# Sequential Mutation of a Helical Minibinder against DnaK Suppressor Protein

The site studied here poses a mixed chemical problem. Acidic and basic side chains lie close to greasy ones, so a binder must match charges of both signs while still covering hydrophobic surface. The target is DnaK suppressor protein from Nonomuraea glycinis, possibly a single domain of it. The binder is a 70-residue minibinder. Its structures and its binding effects are all computed, not measured, and may be mistaken; whether any design really binds is unknown.

Target sequence: MTEMSPSERATIHELLDADRKQTTARVAMLRSDLDEITSSSALTGADDEHDPEGSSTAFERAHAQSLLDQALNHLGELDEAVERLRDGSYGICVKCGNRIPVERLLILPAARTCVLCAPRRR

Starting binder sequence: SKEEEEARLRAILRGVFLKITATQKKIDAVEDKRSFSPDSLKTLSELVTTRSKLKALKIETYEKIQEVKQ

Predicted complex (target, then binder):
């Protein structure tokens, strides 16, 4: 069903693999950041209830947690893209069923939709 | 000192984070145009490449922080 050349398909696989490696490293980094924030709070800030650093620590934790959630979601998208390559459905928009242009897939290899069906960003 | 070098590296991380955020906003704006044009695809490609390089720099900077802390 796909009209991608073998070269384009190989490129897509390499892009997905590279992105997955980078995202896995980011997950590890963010988990380590969260552990470090927790350990630092236990050692220094737990007994200083009026410390502005305590407020900054809560912001850092919430920020790191948000980034971790995004990275984990992206890993899921990458795994789904690999599954679509395996089962032959890769490159078909999940919303409208039209073929996603290969140019878009080369830029966004985990894309599930054509640009017309892409979610609105607010 | 180790503390000064770590602080310098964390300042770099904050700057890279801001650049990633700004780049993502530009990506979102291109996607919101709902355009297949070659100009839109070229702009998207450049922005995605920039984001990827910034994410790589973020990881590299984080690794340097871990080295300083050892």

In the starting model, binder helix 1 places Arg10 against target Glu36, Phe17 against target Leu67, and Glu31 against target Arg104. In the loop, Arg34 hydrogen-bonds to the backbone of target Val115 and Ala118, while Phe36 covers target Pro101, Val115 and Leu116. Helix 2 lays Leu44, Ser45 and Val48 on target Ile107, and its far end reaches target Gln22, Met29 and Ser32. Each trial below is compared with the parent, the best design so far.

## Trial 1: p.Ser35Phe and p.Ile59Leu

With p.Ser35Phe in the loop and p.Ile59Leu in helix 2, predicted binding is much weaker, and the parent stays. Ser35 only grazes target Val115, and Ile59 lies against target Gln22. The double mutant has no reliable modelled placement. Leucine resembles isoleucine in size and greasiness, so the bulky phenylalanine may be the greater disturbance, though the pair does not separate them.

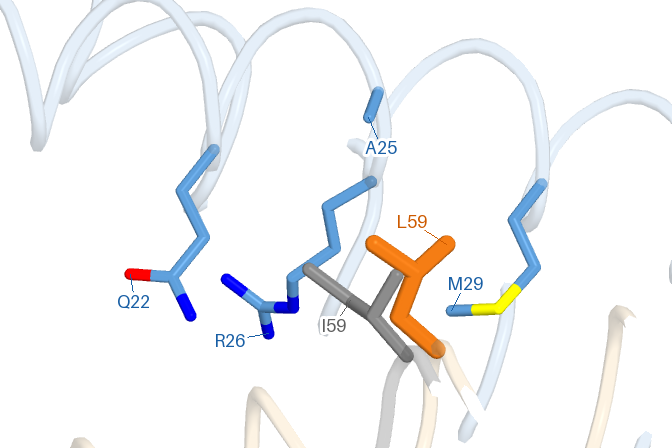
Close-up of p.Ile59Leu, with the old side chain in gray, the new one in orange, and target Gln22, Ala25, Arg26 and Met29 in blue. Each close-up shows one of several predicted models, with close polar atoms joined by dashes; some don't hold up in repeat predictions, and the text doesn't count them.

## Trial 2: p.Phe17Arg and p.Gln66Lys

The mutations p.Phe17Arg in helix 1 and p.Gln66Lys in helix 2 give stronger predicted binding and become the new parent. Phe17 loses its contact with target Leu67, and Arg17 finds no steady partner. Gln66 had none either, but Lys66 hydrogen-bonds to target Ser32 and forms a salt bridge with target Glu36. That new charge pairing may account for the gain, although the mutations are not tested apart.

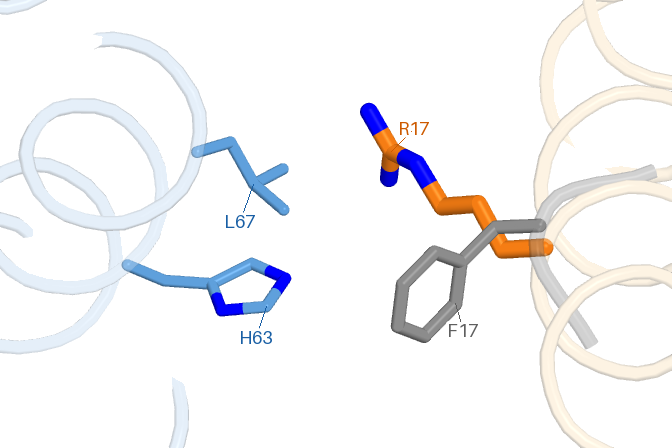
Close-up of p.Phe17Arg beside target His63 and Leu67.

## Trial 3: p.Glu31Pro and p.Leu41Phe

Combining p.Glu31Pro at the end of helix 1 with p.Leu41Phe in helix 2 makes predicted binding much weaker, so the parent is kept. Glu31 pairs with target Arg104; Pro31 has no charge to do so and makes no steady contact. Leu41 moves from target Ile107 to Phe41 on target Glu8, Val102 and Leu106, as the whole binder takes a different pose. Losing the acid may contribute, but the shift obscures each mutation's share.

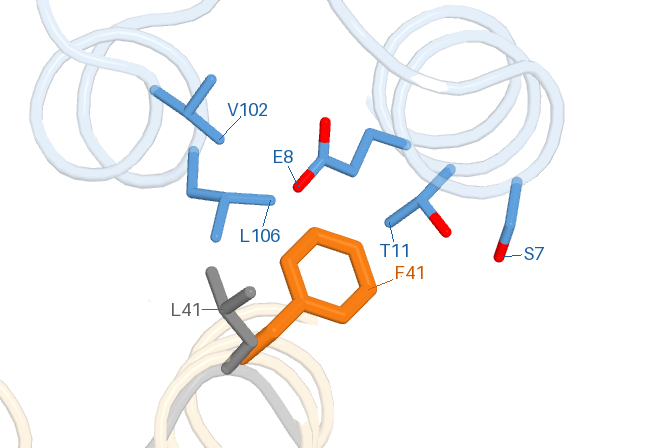
Close-up of p.Leu41Phe, the old binder laid onto the new pose, with target Ser7, Glu8, Thr11, Val102 and Leu106.

## Trial 4: p.Glu31Asn and p.Ser45Gly

Predicted binding is much weaker with p.Glu31Asn in helix 1 and p.Ser45Gly in helix 2, and neither is carried forward. In the parent, Glu31 forms its salt bridge with target Arg104 and Ser45 rests on target Ile107. The variant yields no trustworthy pose in which to trace either contact. Asparagine is polar but uncharged, so the lost ion pair is a likely factor; the glycine may also matter.

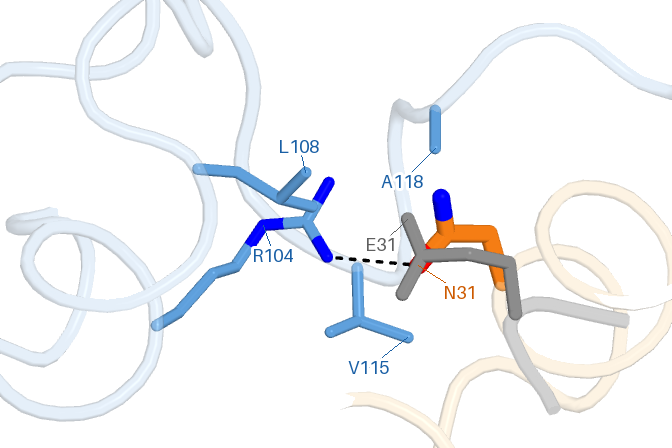
Close-up of p.Glu31Asn near target Arg104, Leu108, Val115 and Ala118.

## Trial 5: p.Val48Ile and p.Ala56Pro

Both p.Val48Ile and p.Ala56Pro lie in helix 2, and together they leave predicted binding much weaker than the parent's, which remains in place. Val48 covers target Ile107, whereas Ala56 makes only slight contact with target Gln22. No dependable pose emerges for the variant. Proline fits poorly inside a helix, which may explain more than the small, conservative change at 48, but the two are not separated.

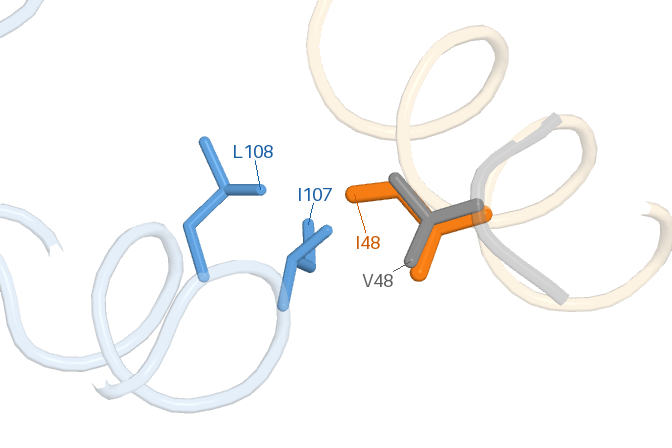
Close-up of p.Val48Ile, laid onto the earlier design's pose, with target Ile107 and Leu108.

## Trial 6: p.Glu31Tyr and p.Asp32Asn

For the neighbouring helix 1 mutations p.Glu31Tyr and p.Asp32Asn, predicted binding is much weaker and the parent stands. Glu31 pairs with target Arg104, and Asp32 lightly touches target Arg120 and Arg121. The modelled complex becomes uncertain. The pair removes two negative charges from a region rich in target arginines, a plausible cause of the loss.

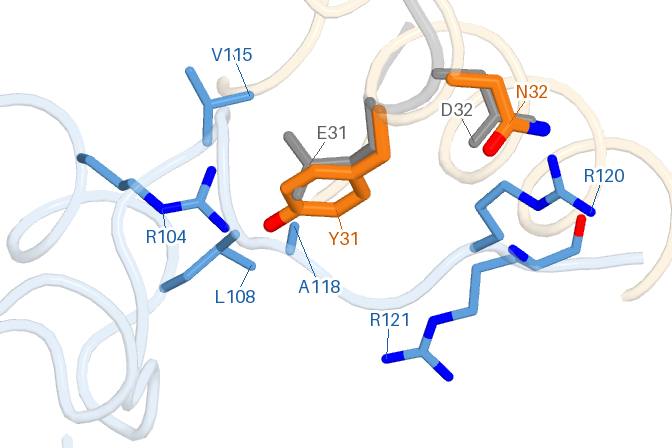
Close-up of p.Glu31Tyr and p.Asp32Asn, laid onto the earlier design's pose, with target Arg104, Leu108, Val115, Ala118, Arg120 and Arg121.

## Trial 7: p.Glu31Tyr and p.Arg34Gln

Here p.Glu31Tyr is paired with p.Arg34Gln in the loop; predicted binding is again much weaker, and the parent is retained. Besides the Glu31 salt bridge with target Arg104, the changes affect Arg34, whose side chain hydrogen-bonds to the backbone of target Val115 and Ala118 and covers target Leu116. The variant has no well-defined pose. Glutamine is shorter and uncharged, so it may not span the same contacts, but the tyrosine confounds the result.

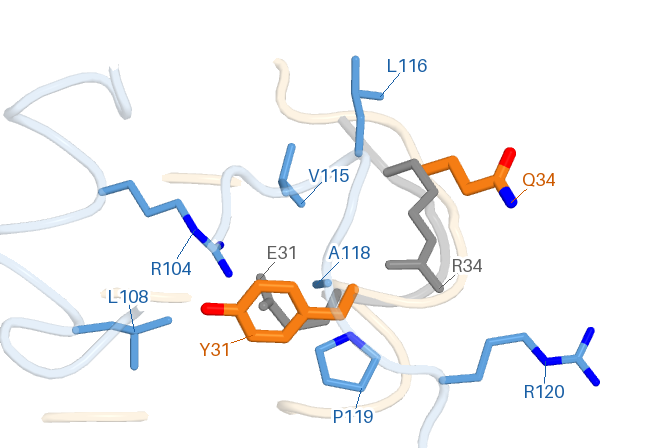
Close-up of p.Arg34Gln and p.Glu31Tyr, laid onto the earlier design's pose, with target Arg104, Leu108, Val115, Leu116, Ala118, Pro119 and Arg120.

## Trial 8: p.Glu31Tyr and p.Lys55Arg

Adding p.Glu31Tyr together with p.Lys55Arg in helix 2 produces much weaker predicted binding, leaving the parent unchanged. Lys55 lies against target Arg26 despite their like charges, and arginine keeps that positive charge. The model again cannot place the variant securely. Since the second mutation is conservative, loss of the Glu31 charge opposite target Arg104 is the likelier cause, though not an isolated one.

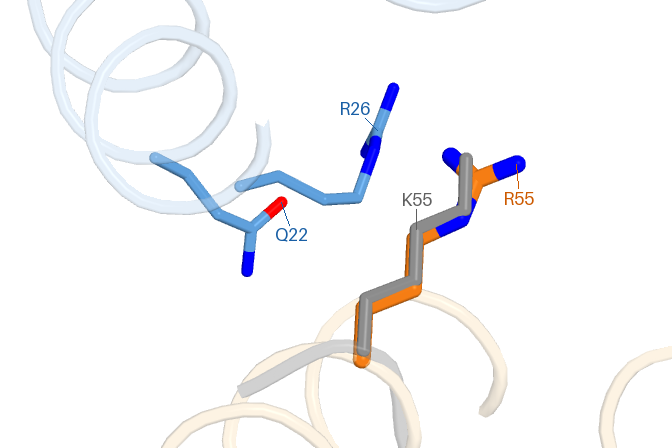
Close-up of p.Lys55Arg, laid onto the earlier design's pose, with target Gln22 and Arg26.

## Trial 9: p.Arg34Glu and p.Ser52Gln

The loop mutation p.Arg34Glu and the helix 2 mutation p.Ser52Gln make predicted binding much weaker; the parent is not replaced. Arg34 hydrogen-bonds to the backbone of target Val115 and Ala118 and covers target Leu116, while Ser52 only brushes target Gln22. The new contacts cannot be read with confidence. Glutamate is shorter than arginine and opposite in charge, so it probably cannot stand in for it, but Gln52 may contribute.

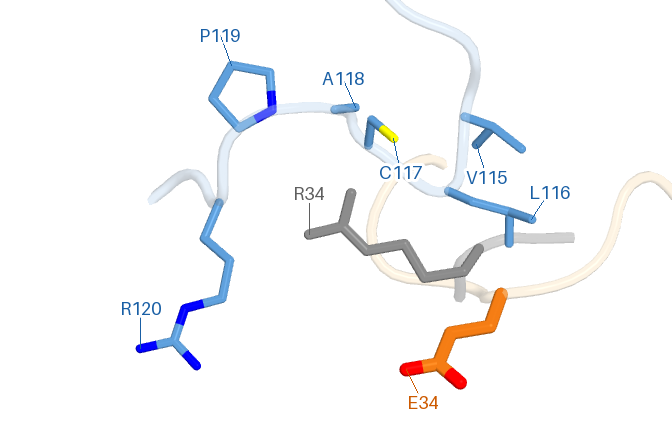
Close-up of p.Arg34Glu, laid onto the earlier design's pose, with target Val115, Leu116, Cys117, Ala118, Pro119 and Arg120.

## Trial 10: p.Ser35Phe and p.Val48Met

When p.Ser35Phe in the loop is joined by p.Val48Met in helix 2, predicted binding is much weaker and the parent persists. Ser35 barely reaches target Val115; Val48 contacts target Ile107. The variant's placement is unreliable. Both new side chains are larger than the old ones, so crowding is possible, but the contacts cannot say at which position.

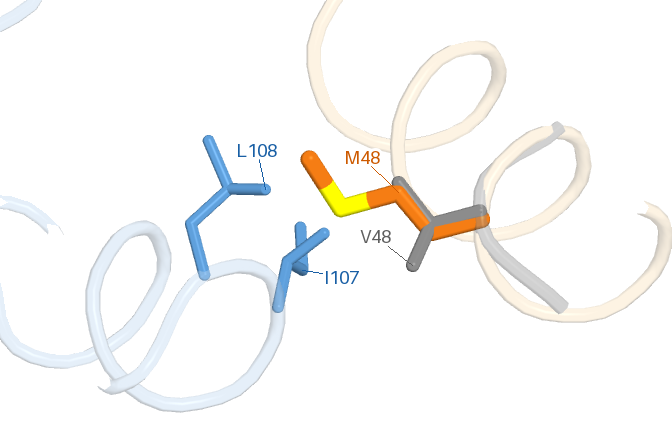
Close-up of p.Val48Met, laid onto the earlier design's pose, with target Ile107 and Leu108.

## Trial 11: p.Arg34Lys and p.Tyr62Phe

Predicted binding is about the same with p.Arg34Lys in the loop and p.Tyr62Phe in helix 2, so the parent is kept. Lys34 retains the hydrogen bonds to the backbone of target Val115 and Ala118, covers target Leu116, and adds contact with target Arg120. Phe62 stays on target Met29 but exchanges target Asp33 for Ser32. Keeping a long, positive side chain at 34 and an aromatic one at 62 probably explains the tolerance.

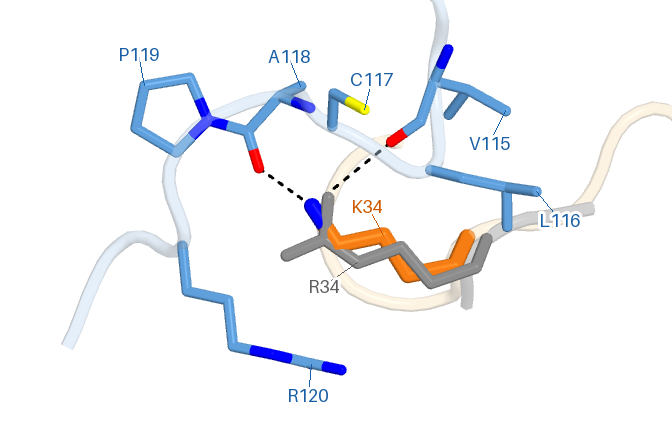
Close-up of p.Arg34Lys near target Val115, Leu116, Cys117, Ala118, Pro119 and Arg120.

## Trial 12: p.Arg14Gln and p.Phe36Asp

With p.Arg14Gln in helix 1 and p.Phe36Asp in the loop, predicted binding is stronger, and both mutations enter the new parent. Position 14 has no steady target contact before or after. Phe36 covers target Pro101 and Val115; Asp36 keeps Val115 and forms a salt bridge with target Arg104. The opposite charges offer a likely reason for the gain, although the partner mutation is not excluded.

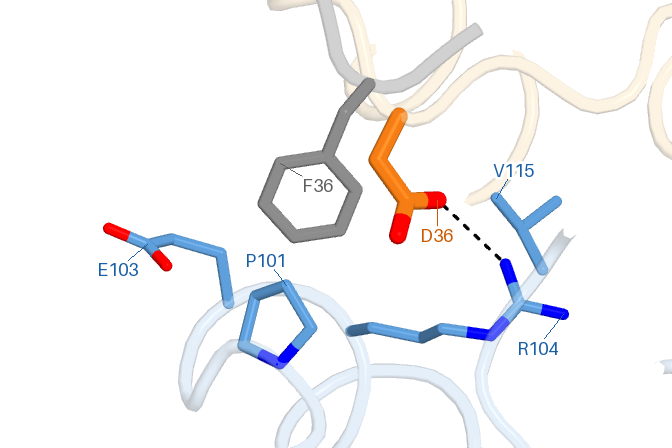
Close-up of p.Phe36Asp near target Pro101, Glu103, Arg104 and Val115.

## Trial 13: p.Ser52Asn and p.Tyr62Phe

The helix 2 mutations p.Ser52Asn and p.Tyr62Phe leave predicted binding essentially unchanged, and the parent continues. Residue 52 hydrogen-bonds to target Gln22 through its own backbone, and Asn52 preserves this. Tyr62 contacts target Met29 and hydrogen-bonds to Ser32; Phe62 loses the hydrogen bond but touches both residues. Its retained aromatic ring may be enough here.

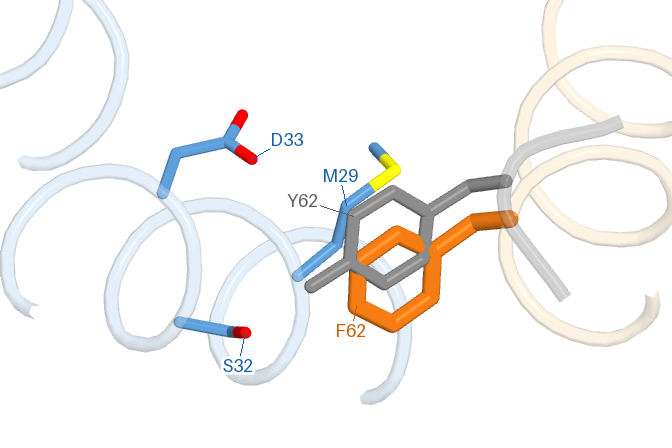
Close-up of p.Tyr62Phe near target Met29, Ser32 and Asp33.

## Trial 14: p.Ser45Lys and p.Lys58Ala

For p.Ser45Lys and p.Lys58Ala, both in helix 2, predicted binding is much stronger, and the pair is carried into the new parent. Lys45 keeps the contact with target Ile107. Ala58 remains on target Met29 but removes a positive charge from beside target Arg26, which may relieve repulsion. Elsewhere, Arg10 now pairs with target Asp33, Gln14 meets Glu60, and Arg17 reaches Leu67. The credit cannot be divided between the mutations.

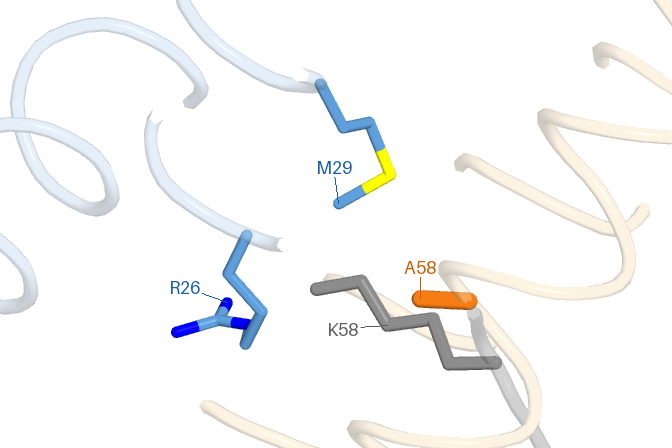
Close-up of p.Lys58Ala near target Arg26 and Met29.

## Trial 15: p.Gln14Arg and p.Asp28Asn

In helix 1, p.Gln14Arg and p.Asp28Asn give predicted binding about equal to the parent's, which stays. Gln14 touches target Glu60 and hydrogen-bonds to His63; Arg14 instead forms a salt bridge with Glu60. Asp28 rests on target Arg122, and Asn28 on Arg121. The new ion pair may offset the lost hydrogen bond.

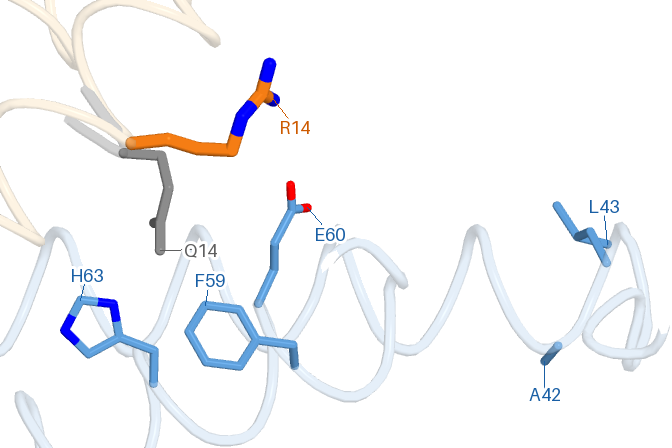
Close-up of p.Gln14Arg near target Ala42, Leu43, Phe59, Glu60 and His63.

## Trial 16: p.Gln24Glu and p.Ile59Trp

Predicted binding hardly changes with p.Gln24Glu in helix 1 and p.Ile59Trp in helix 2, and the parent is retained. Gln24 has no steady contact, and Glu24 merely skims target Gln70. Ile59 covers target Ala25, Arg26 and Met29; Trp59 keeps Ala25 and Met29, while Ala58 loses its contact with Met29. Tryptophan's large hydrophobic surface may compensate for the contacts given up.

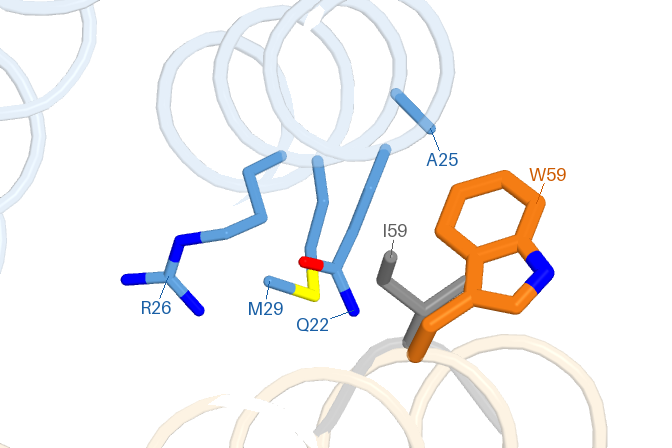
Close-up of p.Ile59Trp near target Gln22, Ala25, Arg26 and Met29.

## Trial 17: p.Arg10Tyr and p.Leu44Thr

Together, p.Arg10Tyr in helix 1 and p.Leu44Thr in helix 2 make predicted binding much weaker, and the parent is unchanged. Arg10 pairs with target Asp33, whereas Tyr10 lands on target Thr11 and Glu14 in a different pose. Leu44 covers target Ile107 and Leu108; Thr44 has no steady contact. Loss of a charge and of a greasy side chain could both contribute.

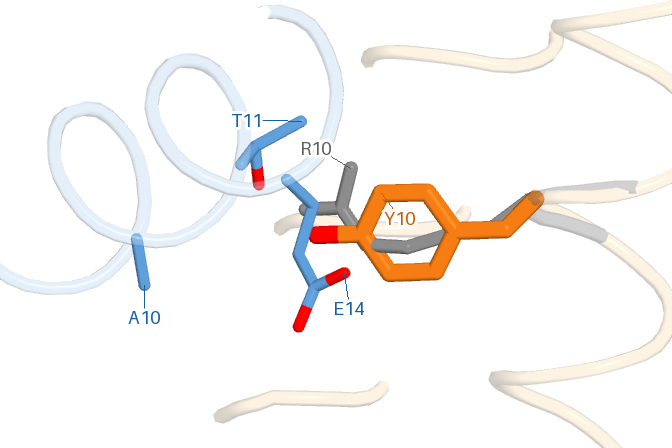
Close-up of p.Arg10Tyr, the old binder laid onto the new pose, with target Ala10, Thr11 and Glu14.

## Trial 18: p.Arg34Lys and p.Ala58Glu

With p.Arg34Lys in the loop and p.Ala58Glu in helix 2, predicted binding is much as before, and the parent is kept. Lys34 still covers target Leu116 and hydrogen-bonds to the backbone of Ala118, but not that of Val115. Glu58 stays on target Met29 and gains a salt bridge with Arg26. This attraction may balance the lost hydrogen bond.

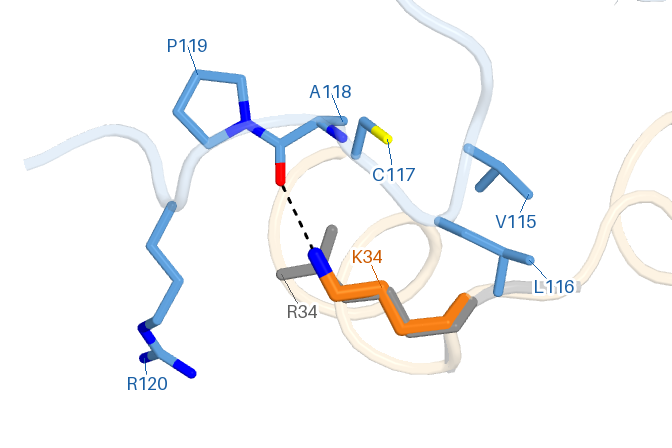
Close-up of p.Arg34Lys near target Val115, Leu116, Cys117, Ala118, Pro119 and Arg120.

## Best predicted design

The best design is the parent established in trial 14. It carries p.Phe17Arg, p.Gln66Lys, p.Arg14Gln, p.Phe36Asp, p.Ser45Lys and p.Lys58Ala, and its predicted binding is much stronger than that of the start.

Final binder sequence: SKEEEEARLRAILQGVRLKITATQKKIDAVEDKRSDSPDSLKTLKELVTTRSKLKALAIETYEKIKEVKQ

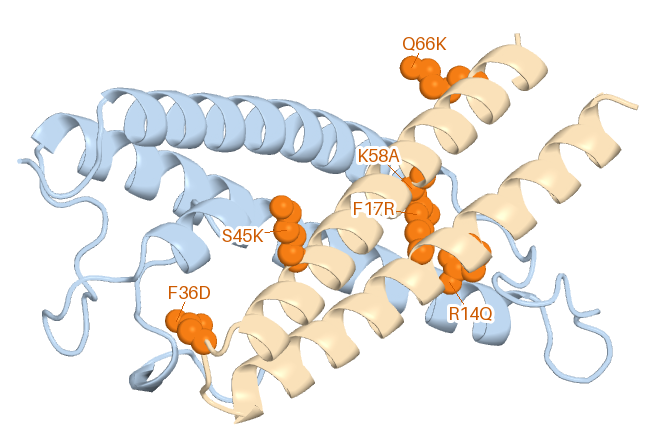
The whole final complex, with the target in pale blue, the binder in pale orange, and side chains that differ from the start as orange spheres.

## What this target wants from a binder

The predictions favor acids facing target Arg104: Glu31 and Asp36 both pair with it. Every replacement of Glu31 accompanies a large predicted loss, though always alongside another mutation. Position 34 favors a long, positive side chain; lysine is tolerated, while the trials with glutamine or glutamate fare much worse.

On helix 2, Leu44 and Val48 should stay hydrophobic against target Ile107. Even the greasy replacements tried at 48 coincide with losses, so its size may matter too. Lysine is acceptable at 45. Near target Arg26 and Met29, position 58 is better without a positive charge; alanine or glutamate serves. Position 59 accepts isoleucine or tryptophan, while leucine remains unresolved. An aromatic side chain suits position 62, with or without the hydroxyl.

On helix 1, Arg10 and Arg17 both pair with target Asp33 in the final model, and position 14 takes glutamine or arginine near target Glu60. The cautions are to avoid removing the acid at 31, shortening or reversing the charge at 34, placing phenylalanine at 35, or putting proline within helix 2. Because these changes were tested in pairs, each remains a predicted tendency, not a settled rule.